The residue that stands out on this face of prefoldin subunit beta, from Candidatus Nanopusillus sp., is a phenylalanine: a greasy aromatic ring on a helical surface otherwise crowded with glutamates, lysines and an arginine. A binder here has to cover that ring and also satisfy the charges around it. The binder is a nanobody, and the target sequence may be a single domain of the protein.

No binding was measured for anything below; structures and outcomes alike are computed predictions.

Target sequence: MELPPEVSQKLEQFEALRQTLYAILMQKQKLKQQYDEIENAINELEKIEPNKKVYKMVGNVMIEKDKDSLINELKEKKEVLEIRLQSLEKQEQKLKEKLEKLQDELEKLLKTTK

Starting nanobody: QVQLVESGGGLVQPGGSLRLSCAASGSDFFDFRIGWYRQAPGEQRESVASMTVGGRAKYADSVKGRFTISRDNAKNTVALQMNSLKPEDTAVYYCHARTFSRGKLDDYWGQGTQVTVSS

Predicted complex (target, then binder):
């Protein structure tokens, strides 16, 4: 049946915020996976003997790289991912705070809490 | 649709500890308010602990400092760590979840797990 306009508007806002938060969580998970893969690669490269050749996959081509140069390149990429993850974490927190407030308002309006 | 299944109850001596777990299925619950309720024989069900969608926990005065609620959204689980247990904590403990997805209030309850604190 019909809901009061204020309740209906808040429910629409809740659904929109929920969908936005879900998108942020999925993007954060993807970047975290990339971060972990880079961190593993750095850890394995650091175990390799100083004069051994290493290779980087670029598209479908393997390119020989200096070990220390590749480690530095990966560390730079890791730093970029850290900044992006920090930004997503801030957005996640703001969205959670908005959802929390909206849920509290809806519970009061529907009188479903004690 | 959403199903909640509690586990971890049992018999424990006063001063002991138990960890309750609640597994959710049928939906991600990152947007749910979650909580634990308990009911002792002959009494009304009471809130023990809750956690907002933002991760803020609230506790009944009778359990503050002894109980800790936590959630793991990746595993769709909720836990209640119960330390320094007392005989008055004896009850059936129920997992609860609430959301406003789909345009209305949805409440979900588990079937409960027994906790008995006895010497």
């Amino acid at each position: 049946m019909e809901l009061p306009p204020e309740v209906s508007q808040k429910l629409e806002q809740f659904e929109a915020l929920r969908q936005t938060l879900y998108a942020i969580l999925m993007q954060k998970q993807k970047l975290k996976q990339q971060y972990d893969e880079i961190e593993n690669a750095i850890n394995e490269l650091e175990k390799i003997e100083p004069n051994k050749k290493v290779y980087k996959m670029v598209g479908n081509v393997m390119i020989e790289k200096d070990k220390d140069s590749l480690i530095n390149e990966l560390k730079e990429k890791k730093e970029v991912l850290e900044i992006r993850l920090q930004s997503l974490e801030k957005q996640e927190q703001k969205l959670k705070e908005k959802l929390e407030k909206l849920q509290d308002e809806l519970e009061k309006l529907l009188k479903t809490t004690k | 649709q959403v199903q909640l299944v509690e586990s971890g109850g049992g018999l424990v001596q006063p001063g002991g500890s138990l960890r309750l777990s609640c597994a959710a299925s049928g939906s991600d619950f990152f947007d749910f308010r979650i909580g634990w309720y308990r009911q002792a024989p002959g009494e009304q069900r009471e809130s023990v602990a809750s956690m907002t969608v933002g991760g803020r926990a609230k506790y009944a005065d009778s359990v503050k400092g002894r109980f800790t609620i936590s959630r793991d959204n990746a595993k769709n689980t909720v836990a209640l760590q119960m330390n320094s247990l007392k005989p008055e904590d004896t009850a059936v403990y129920y997992c609860h979840a609430r959301t406003f997805s789909r345009g209305k209030l949805d409440d979900y309850w588990g079937q409960g797990t027994q906790v008995t604190v006895s010497s």

Residues are numbered sequentially along each chain as shown, not by an antibody scheme.

The ring is the target's Phe14. In the starting model, the binder's Phe100, in CDR3, covered it along with Leu11, Gln103, Leu106, Glu107 and Leu110. Phe30, in CDR1, sat against Arg18, Leu21, Tyr22 and Leu25. Two binder arginines met acidic residues: Arg33 paired with Asp104 and Glu107, and Arg98 with Glu107. In CDR2, Val53 touched Leu99, while Thr52 and Arg56 both engaged Glu100.

### Step 1: Phe30Gln and Phe100Leu

These mutations replaced both large aromatics of the binder, Phe30 on the Tyr22 side of the site and Phe100 over Phe14. Predicted affinity fell, so the running best was still the starting design. The model did not settle on a reliable placement for the variant, which leaves its new contacts unknown. A plausible reason is the loss of aromatic surface, though the two mutations can't be separated.

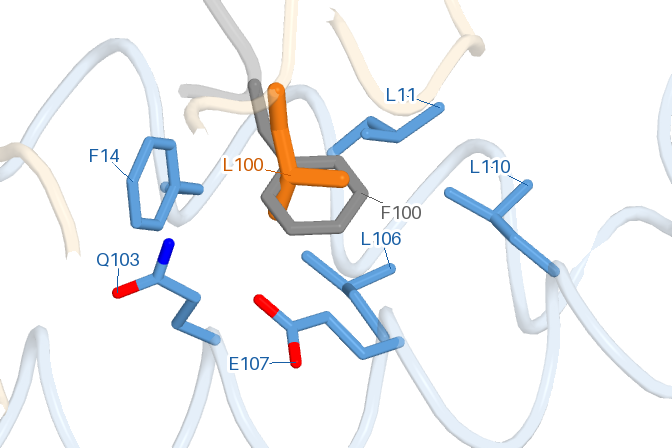
Close-up of Phe100Leu with target residues Leu11, Phe14, Gln103, Leu106, Glu107 and Leu110; the old side chain is gray, the new one orange and the target blue. In every panel, a dashed line is a polar contact in that particular model; the description keeps to bonds found in a majority of the models.

### Step 2: Arg33Thr, Val53Ile and Phe100Leu

Arg33 held salt bridges to Asp104 and Glu107, Val53 rested on Leu99, and Phe100 covered the Phe14 patch. The triple mutant scored below the running best, which was kept. Its pose was too uncertain to read contacts from. Threonine carries no charge to offer the two acids, which may have contributed.

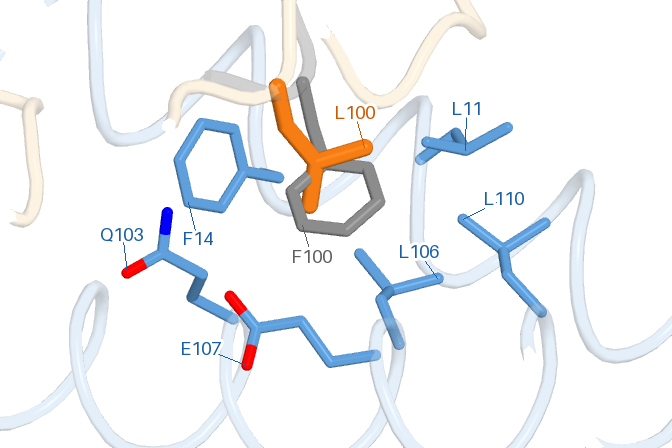
Close-up of Phe100Leu with target residues Leu11, Phe14, Gln103, Leu106, Glu107 and Leu110.

### Step 3: Arg98Tyr and Phe100Leu

Arg98 made a salt bridge to Glu107 and a backbone hydrogen bond to Gln103; Phe100 was again the residue over Phe14. By the model, this pair was less likely to bind, and the running best did not change. No dependable interface was predicted for it. Tyrosine cannot form Arg98's salt bridge, a likely part of the cost.

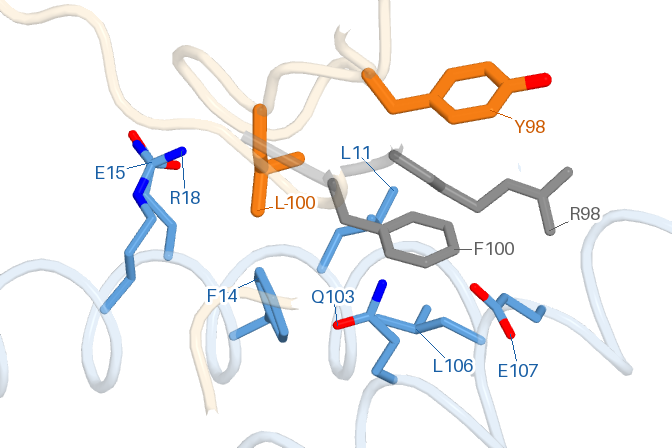
Close-up of Arg98Tyr and Phe100Leu with target residues Leu11, Phe14, Glu15, Arg18, Gln103, Leu106 and Glu107.

### Step 4: Phe30Tyr, Arg102Asn and Leu105Tyr

Phe30 lay against Arg18, Leu21, Tyr22 and Leu25. Arg102 and Leu105 made only slight contact, with Glu15 and Leu110 respectively. Predicted binding was strongly reduced, and the starting design stayed in front. With no trustworthy pose, the cause is open: Phe30Tyr kept an aromatic ring, so a missing ring is not the explanation.

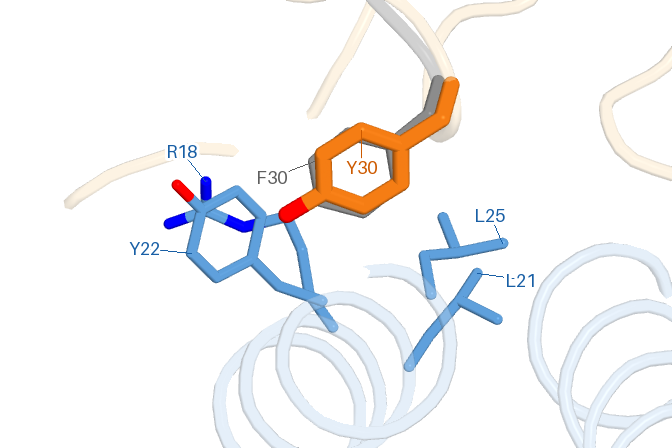
Close-up of Phe30Tyr with target residues Arg18, Leu21, Tyr22 and Leu25.

### Step 5: Gly54Tyr, Arg98Lys and Gly103Asn

Gly54 lightly touched Lys96 and Glu100, Arg98 bridged to Glu107, and Gly103 brushed Leu3 and Leu11. The combination scored below the running best and was dropped. Its contacts could not be assigned with confidence. Arg98Lys preserved the positive charge, so charge loss cannot be blamed; the bulk added at the two glycines is one possible reason.

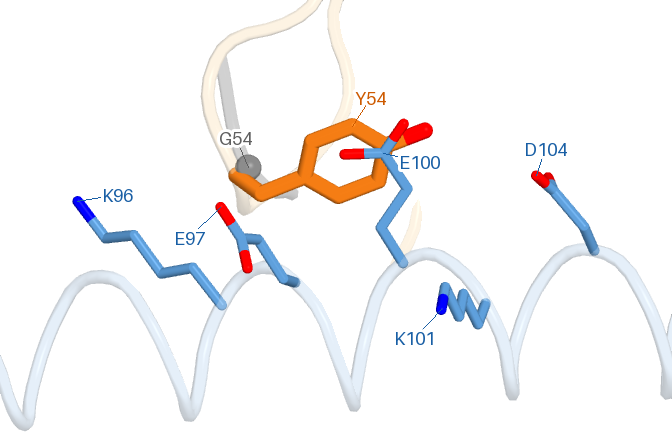
Close-up of Gly54Tyr, laid onto the earlier design's pose, with target residues Lys96, Glu97, Glu100, Lys101 and Asp104.

### Step 6: Phe30Met and Phe100Ser

The same two aromatics changed, Phe30 beside Tyr22 and Phe100 over Phe14. Predicted affinity dropped sharply, leaving the running best in place. The model gave no clear picture of the new interface. Serine is small and polar, so it probably covers the greasy patch poorly, but Phe30Met may have added to the loss.

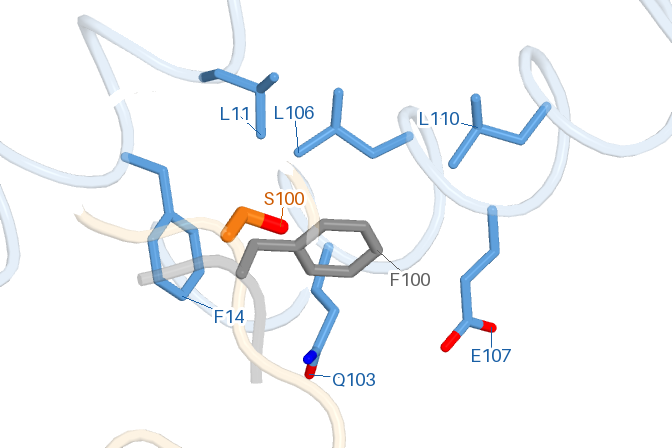
Close-up of Phe100Ser with target residues Leu11, Phe14, Gln103, Leu106, Glu107 and Leu110.

### Step 7: Thr99Gly and Phe100His

Thr99 made faint contact with Phe14 and Gln103, next to the much more buried Phe100. Predicted binding was reduced, and the mutations were not carried forward. Where the new side chains would sit remained unclear. Histidine is aromatic but more polar than phenylalanine, which may suit this oily patch less well.

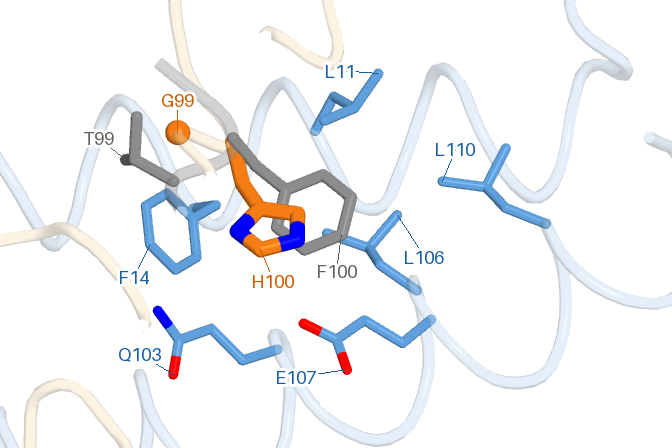
Close-up of Thr99Gly and Phe100His with target residues Leu11, Phe14, Gln103, Leu106, Glu107 and Leu110.

### Step 8: Phe30Ile, Val53Tyr and Gly54Ala

Phe30 covered the Tyr22 side, Val53 touched Leu99, and Gly54 grazed Lys96 and Glu100. The variant was less likely to bind, by the model, so the starting design remained the running best. Its modelled pose was unreliable, and nothing here shows which of the three mutations did the damage.

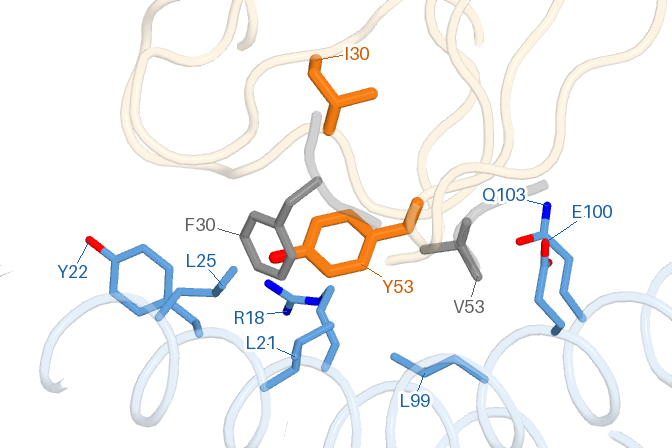
Close-up of Phe30Ile and Val53Tyr with target residues Arg18, Leu21, Tyr22, Leu25, Leu99, Glu100 and Gln103.

### Step 9: Arg33Gly, Arg98Val and Phe100Thr

This set removed both arginines that faced the target's acids, Asp104 and Glu107, together with the ring over Phe14. The predicted score came out far below the running best, which was retained. No interface could be described with confidence. Losing two positive charges opposite acidic residues is a likely contributor.

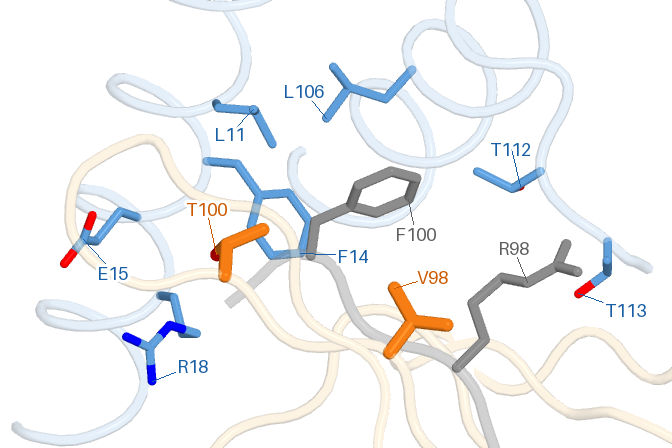
Close-up of Arg98Val and Phe100Thr with target residues Leu11, Phe14, Glu15, Arg18, Leu106, Thr112 and Thr113.

### Step 10: Phe30Asp and Val53Ile

Phe30 sat on Arg18, Leu21, Tyr22 and Leu25; Val53 sat on Leu99. Predicted affinity rose, and this double mutant became the running best. Asp30 formed a salt bridge with Lys96 and a backbone hydrogen bond to Tyr22, despite lying near Glu92, a like charge. Ile53 reached Phe14, Lys96, Leu99, Glu100 and Gln103. Asp28 and Asp31 also gained backbone hydrogen bonds to Tyr22. The new charge pair and the larger greasy side chain both plausibly helped; their shares are unknown.

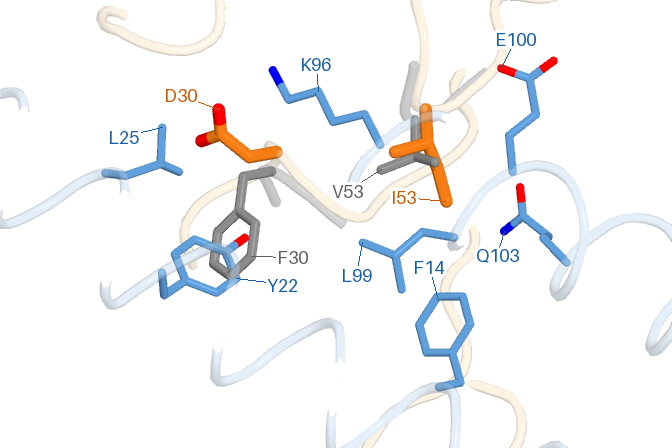
Close-up of Phe30Asp and Val53Ile with target residues Phe14, Tyr22, Leu25, Lys96, Leu99, Glu100 and Gln103.

### Step 11: Thr99Ser and Phe100Leu

On the new background, Thr99 still made only light contact with Phe14 and Gln103, and Phe100 still covered the Phe14 patch. Predicted binding was much reduced, so the step 10 design stayed. The variant's pose was not resolved with confidence. Thr99Ser is a small change, and the loss of the Phe100 ring is the likelier reason, though this was not isolated.

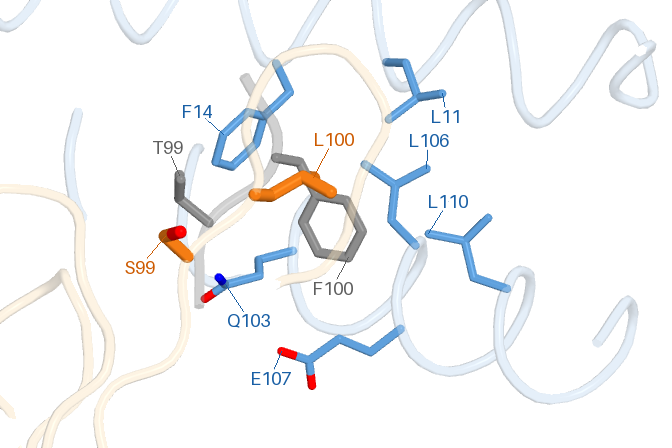
Close-up of Thr99Ser and Phe100Leu with target residues Leu11, Phe14, Gln103, Leu106, Glu107 and Leu110.

### Step 12: Asp31Thr and Arg98Met

Asp31 now had a salt bridge to Arg18 and hydrogen bonds to Tyr22. Arg98 bridged to Glu107, with hydrogen bonds to Gln103 and to the backbone of Thr113. The pair scored far below the running best and was discarded. New contacts could not be established. Both replacements are uncharged, so the loss of two salt bridges is a reasonable suspect.

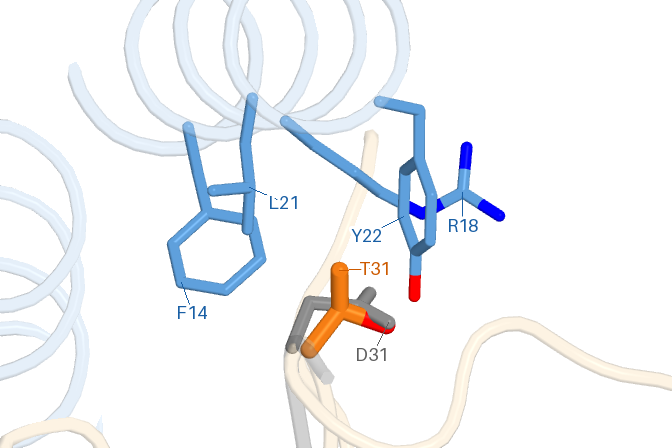
Close-up of Asp31Thr, laid onto the earlier design's pose, with target residues Phe14, Arg18, Leu21 and Tyr22.

### Step 13: Asp31Phe, Thr52Gly and Lys58Asp

Asp31 engaged Arg18 and Tyr22, Thr52 hydrogen-bonded to Glu100, and Lys58 had no steady contact with the target. Predicted binding was improved, and the triple mutant became the running best. Phe31 covered Arg18, Leu21, Tyr22 and Leu25. Gly52 only grazed Glu100, while the backbones of Ile53 and Gly55 gained hydrogen bonds to Glu100, and that of Gly54 gained one to Gln93. Asp58 still touched nothing steadily. The aromatic ring on a largely greasy patch probably helped, but the mutations were not tested apart.

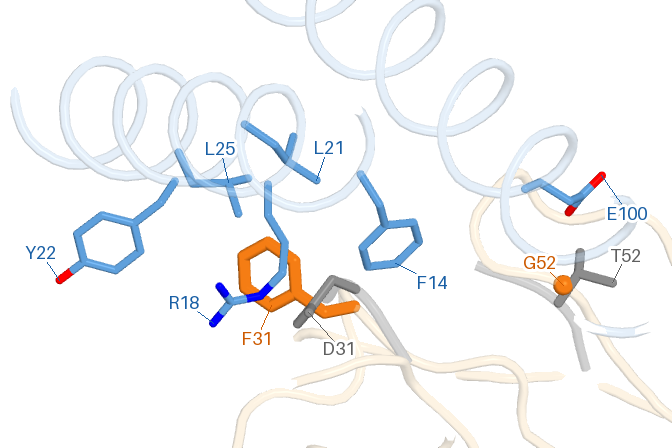
Close-up of Asp31Phe and Thr52Gly with target residues Phe14, Arg18, Leu21, Tyr22, Leu25 and Glu100.

### Step 14: Arg33Leu, Gly54Ala and Phe100Thr

Arg33 paired with Asp104 and Glu107, Gly54 made backbone hydrogen bonds to Gln93 and Glu100, and Phe100 covered the Phe14 patch. Predicted affinity collapsed, so the step 13 design was kept. Leu33 merely grazed Gln103 and Glu107, Ala54 lost the bond to Gln93, and Thr100 kept only Phe14 from the old patch, adding a backbone hydrogen bond to Arg18. Asp30's salt bridge to Lys96 disappeared too. Threonine is probably too small to replace the phenylalanine's coverage.

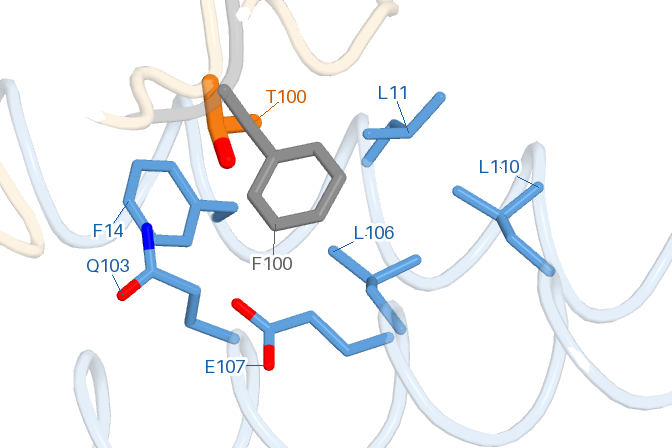
Close-up of Phe100Thr with target residues Leu11, Phe14, Gln103, Leu106, Glu107 and Leu110.

### Step 15: Ile53Ser, Gly54Glu and Arg102Lys

Ile53 spanned Phe14, Lys96, Leu99 and Glu100; Gly54 used its backbone on Gln93 and Glu100; Arg102 lightly met Glu15. The variant scored below the running best, which carried on. Ser53 kept Lys96 but lost Phe14 and Leu99. Glu54 hydrogen-bonded to Gln93 yet sat close to Glu97 and Glu100, and Lys102 made a backbone hydrogen bond to Glu15. Repulsion between Glu54 and the target's acids is a likely part of the penalty.

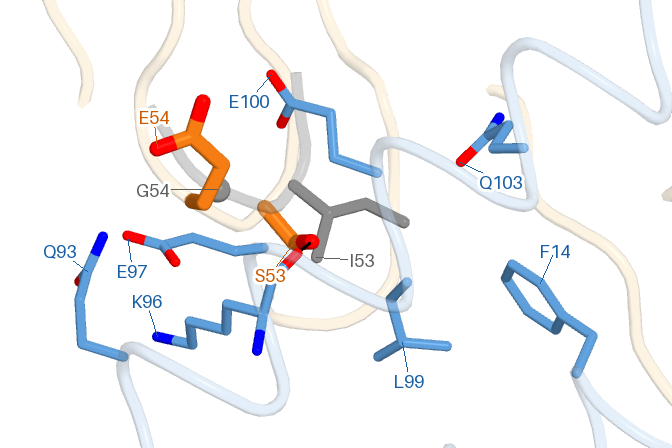
Close-up of Ile53Ser and Gly54Glu with target residues Phe14, Gln93, Lys96, Glu97, Leu99, Glu100 and Gln103.

### Step 16: Asp30Lys, Phe31Leu and Ile53Leu

Asp30 bridged to Lys96, Phe31 covered Arg18, Leu21, Tyr22 and Leu25, and Ile53 spanned Phe14 to Glu100. Predicted binding was reduced, and the running best held. Lys30 touched only Leu25, Leu31 only Arg18 and Tyr22, and Leu53 only Leu99. Arg56 also lost its salt bridge to Glu100. Lysine cannot pair with Lys96, which probably accounts for some of the drop.

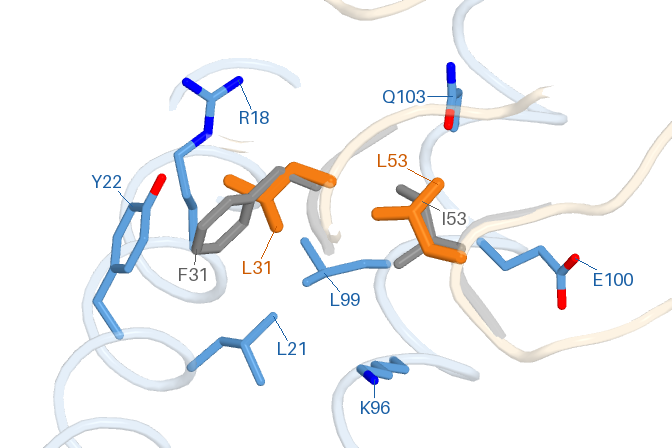
Close-up of Phe31Leu and Ile53Leu with target residues Arg18, Leu21, Tyr22, Lys96, Leu99, Glu100 and Gln103.

### Step 17: Thr99Gln, Ser101Leu and Asp107His

Thr99 faintly touched Phe14 and Gln103, Ser101 faintly touched Glu15, and Asp107 had no steady contact. By the model, the triple mutant was more likely to bind, and it became the running best. Gln99 hydrogen-bonded to Arg18 and Leu101 lay against the same residue; His107 still made no steady contact. Arg98 lost its backbone hydrogen bond to Gln103. The longer side chains at 99 and 101 may explain the gain through their reach to Arg18.

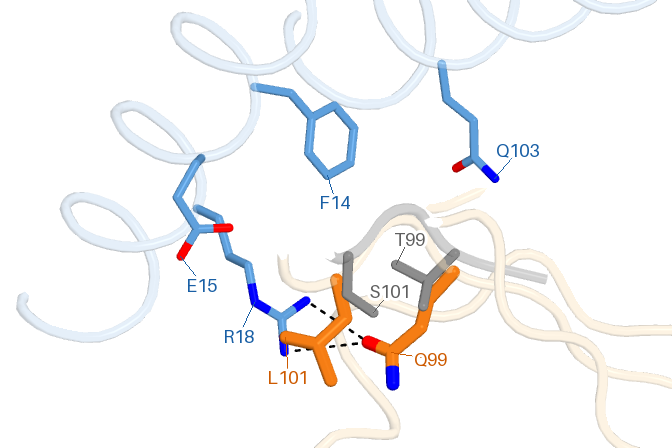
Close-up of Thr99Gln and Ser101Leu with target residues Phe14, Glu15, Arg18 and Gln103.

### Step 18: Phe31Met and Phe100Tyr

Phe31 covered Arg18, Leu21 and Tyr22, and Phe100 covered the Phe14 patch. Predicted affinity fell, so the step 17 design stayed. Met31 shifted toward Phe14 and Leu99 and left Leu21, while Tyr100 touched the same residues as Phe100 had. Gln99 and Leu101 both lost Arg18. The contacts of Tyr100 itself don't explain the drop; the loss of the ring at 31 may.

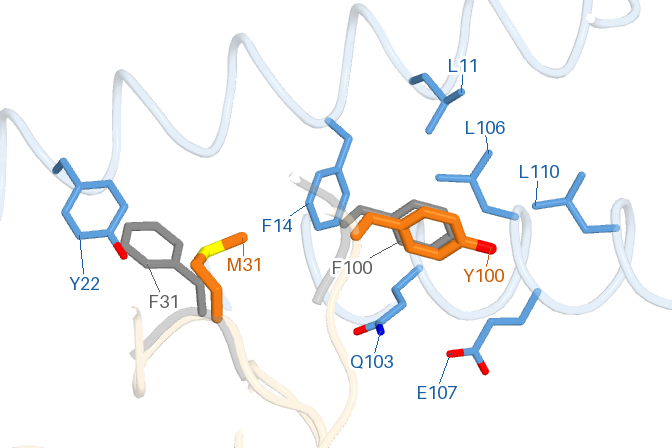
Close-up of Phe31Met and Phe100Tyr with target residues Leu11, Phe14, Tyr22, Gln103, Leu106, Glu107 and Leu110.

### Step 19: Asp28Phe and Arg56Lys

Asp28 had a salt bridge to Arg18, and Arg56 had salt bridges to Glu100 and Asp104 plus a backbone hydrogen bond to Glu100. The pair scored below the running best and was not adopted. Phe28 moved onto Tyr22, Leu25 and Met26, while Lys56 kept only the backbone bond. The lost salt bridges probably outweighed the added greasy contact.

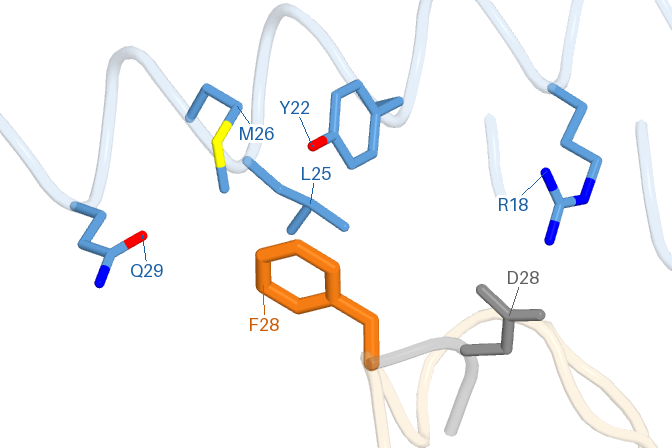
Close-up of Asp28Phe with target residues Arg18, Tyr22, Leu25, Met26 and Gln29.

### The overall best and what the target wants

The best design was the one from step 17, predicted to bind far better than the starting nanobody.

Final nanobody: QVQLVESGGGLVQPGGSLRLSCAASGSDFDFFRIGWYRQAPGEQRESVASMGIGGRADYADSVKGRFTISRDNAKNTVALQMNSLKPEDTAVYYCHARQFLRGKLDHYWGQGTQVTVSS

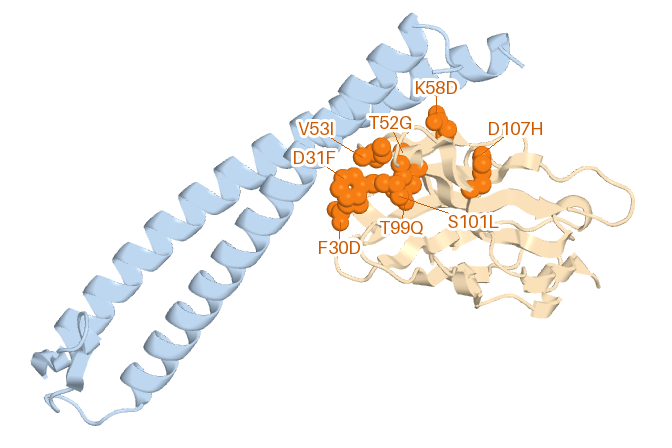
The whole final complex, with the target pale blue, the binder pale orange and the side chains that differ from the start shown as orange spheres.

The predictions favor phenylalanine at binder position 100, over the target's Phe14, Leu106 and Leu110. Leucine, serine, threonine, histidine and tyrosine there all appeared in variants that lost ground, though always alongside other mutations. Position 31 favors phenylalanine against Leu21, Tyr22 and Arg18; threonine, leucine and methionine came with losses. Isoleucine is favored at 53, where it bridges Phe14 and Leu99, although it did not rescue step 2.

Around that greasy core, the predictions favor matched charges: aspartate at 28 for Arg18, aspartate at 30 for Lys96, and arginines at 33, 56 and 98 for Asp104, Glu100 and Glu107. Lysine was no adequate stand-in for arginine in the variants that tried it at 56 and 98, again in mixed company. Glycine looks best kept at 54, where the backbone meets Gln93 and Glu100; tyrosine, alanine and glutamate all featured in weaker designs. Glutamine at 99 and leucine at 101 are favored together, for Arg18.

What to avoid, then, is shrinking the side chain over Phe14, removing the arginines that face the acids, or placing new negative charge beside Glu97 and Glu100. Since every step changed more than one residue, these are well-supported leanings of the model rather than isolated effects.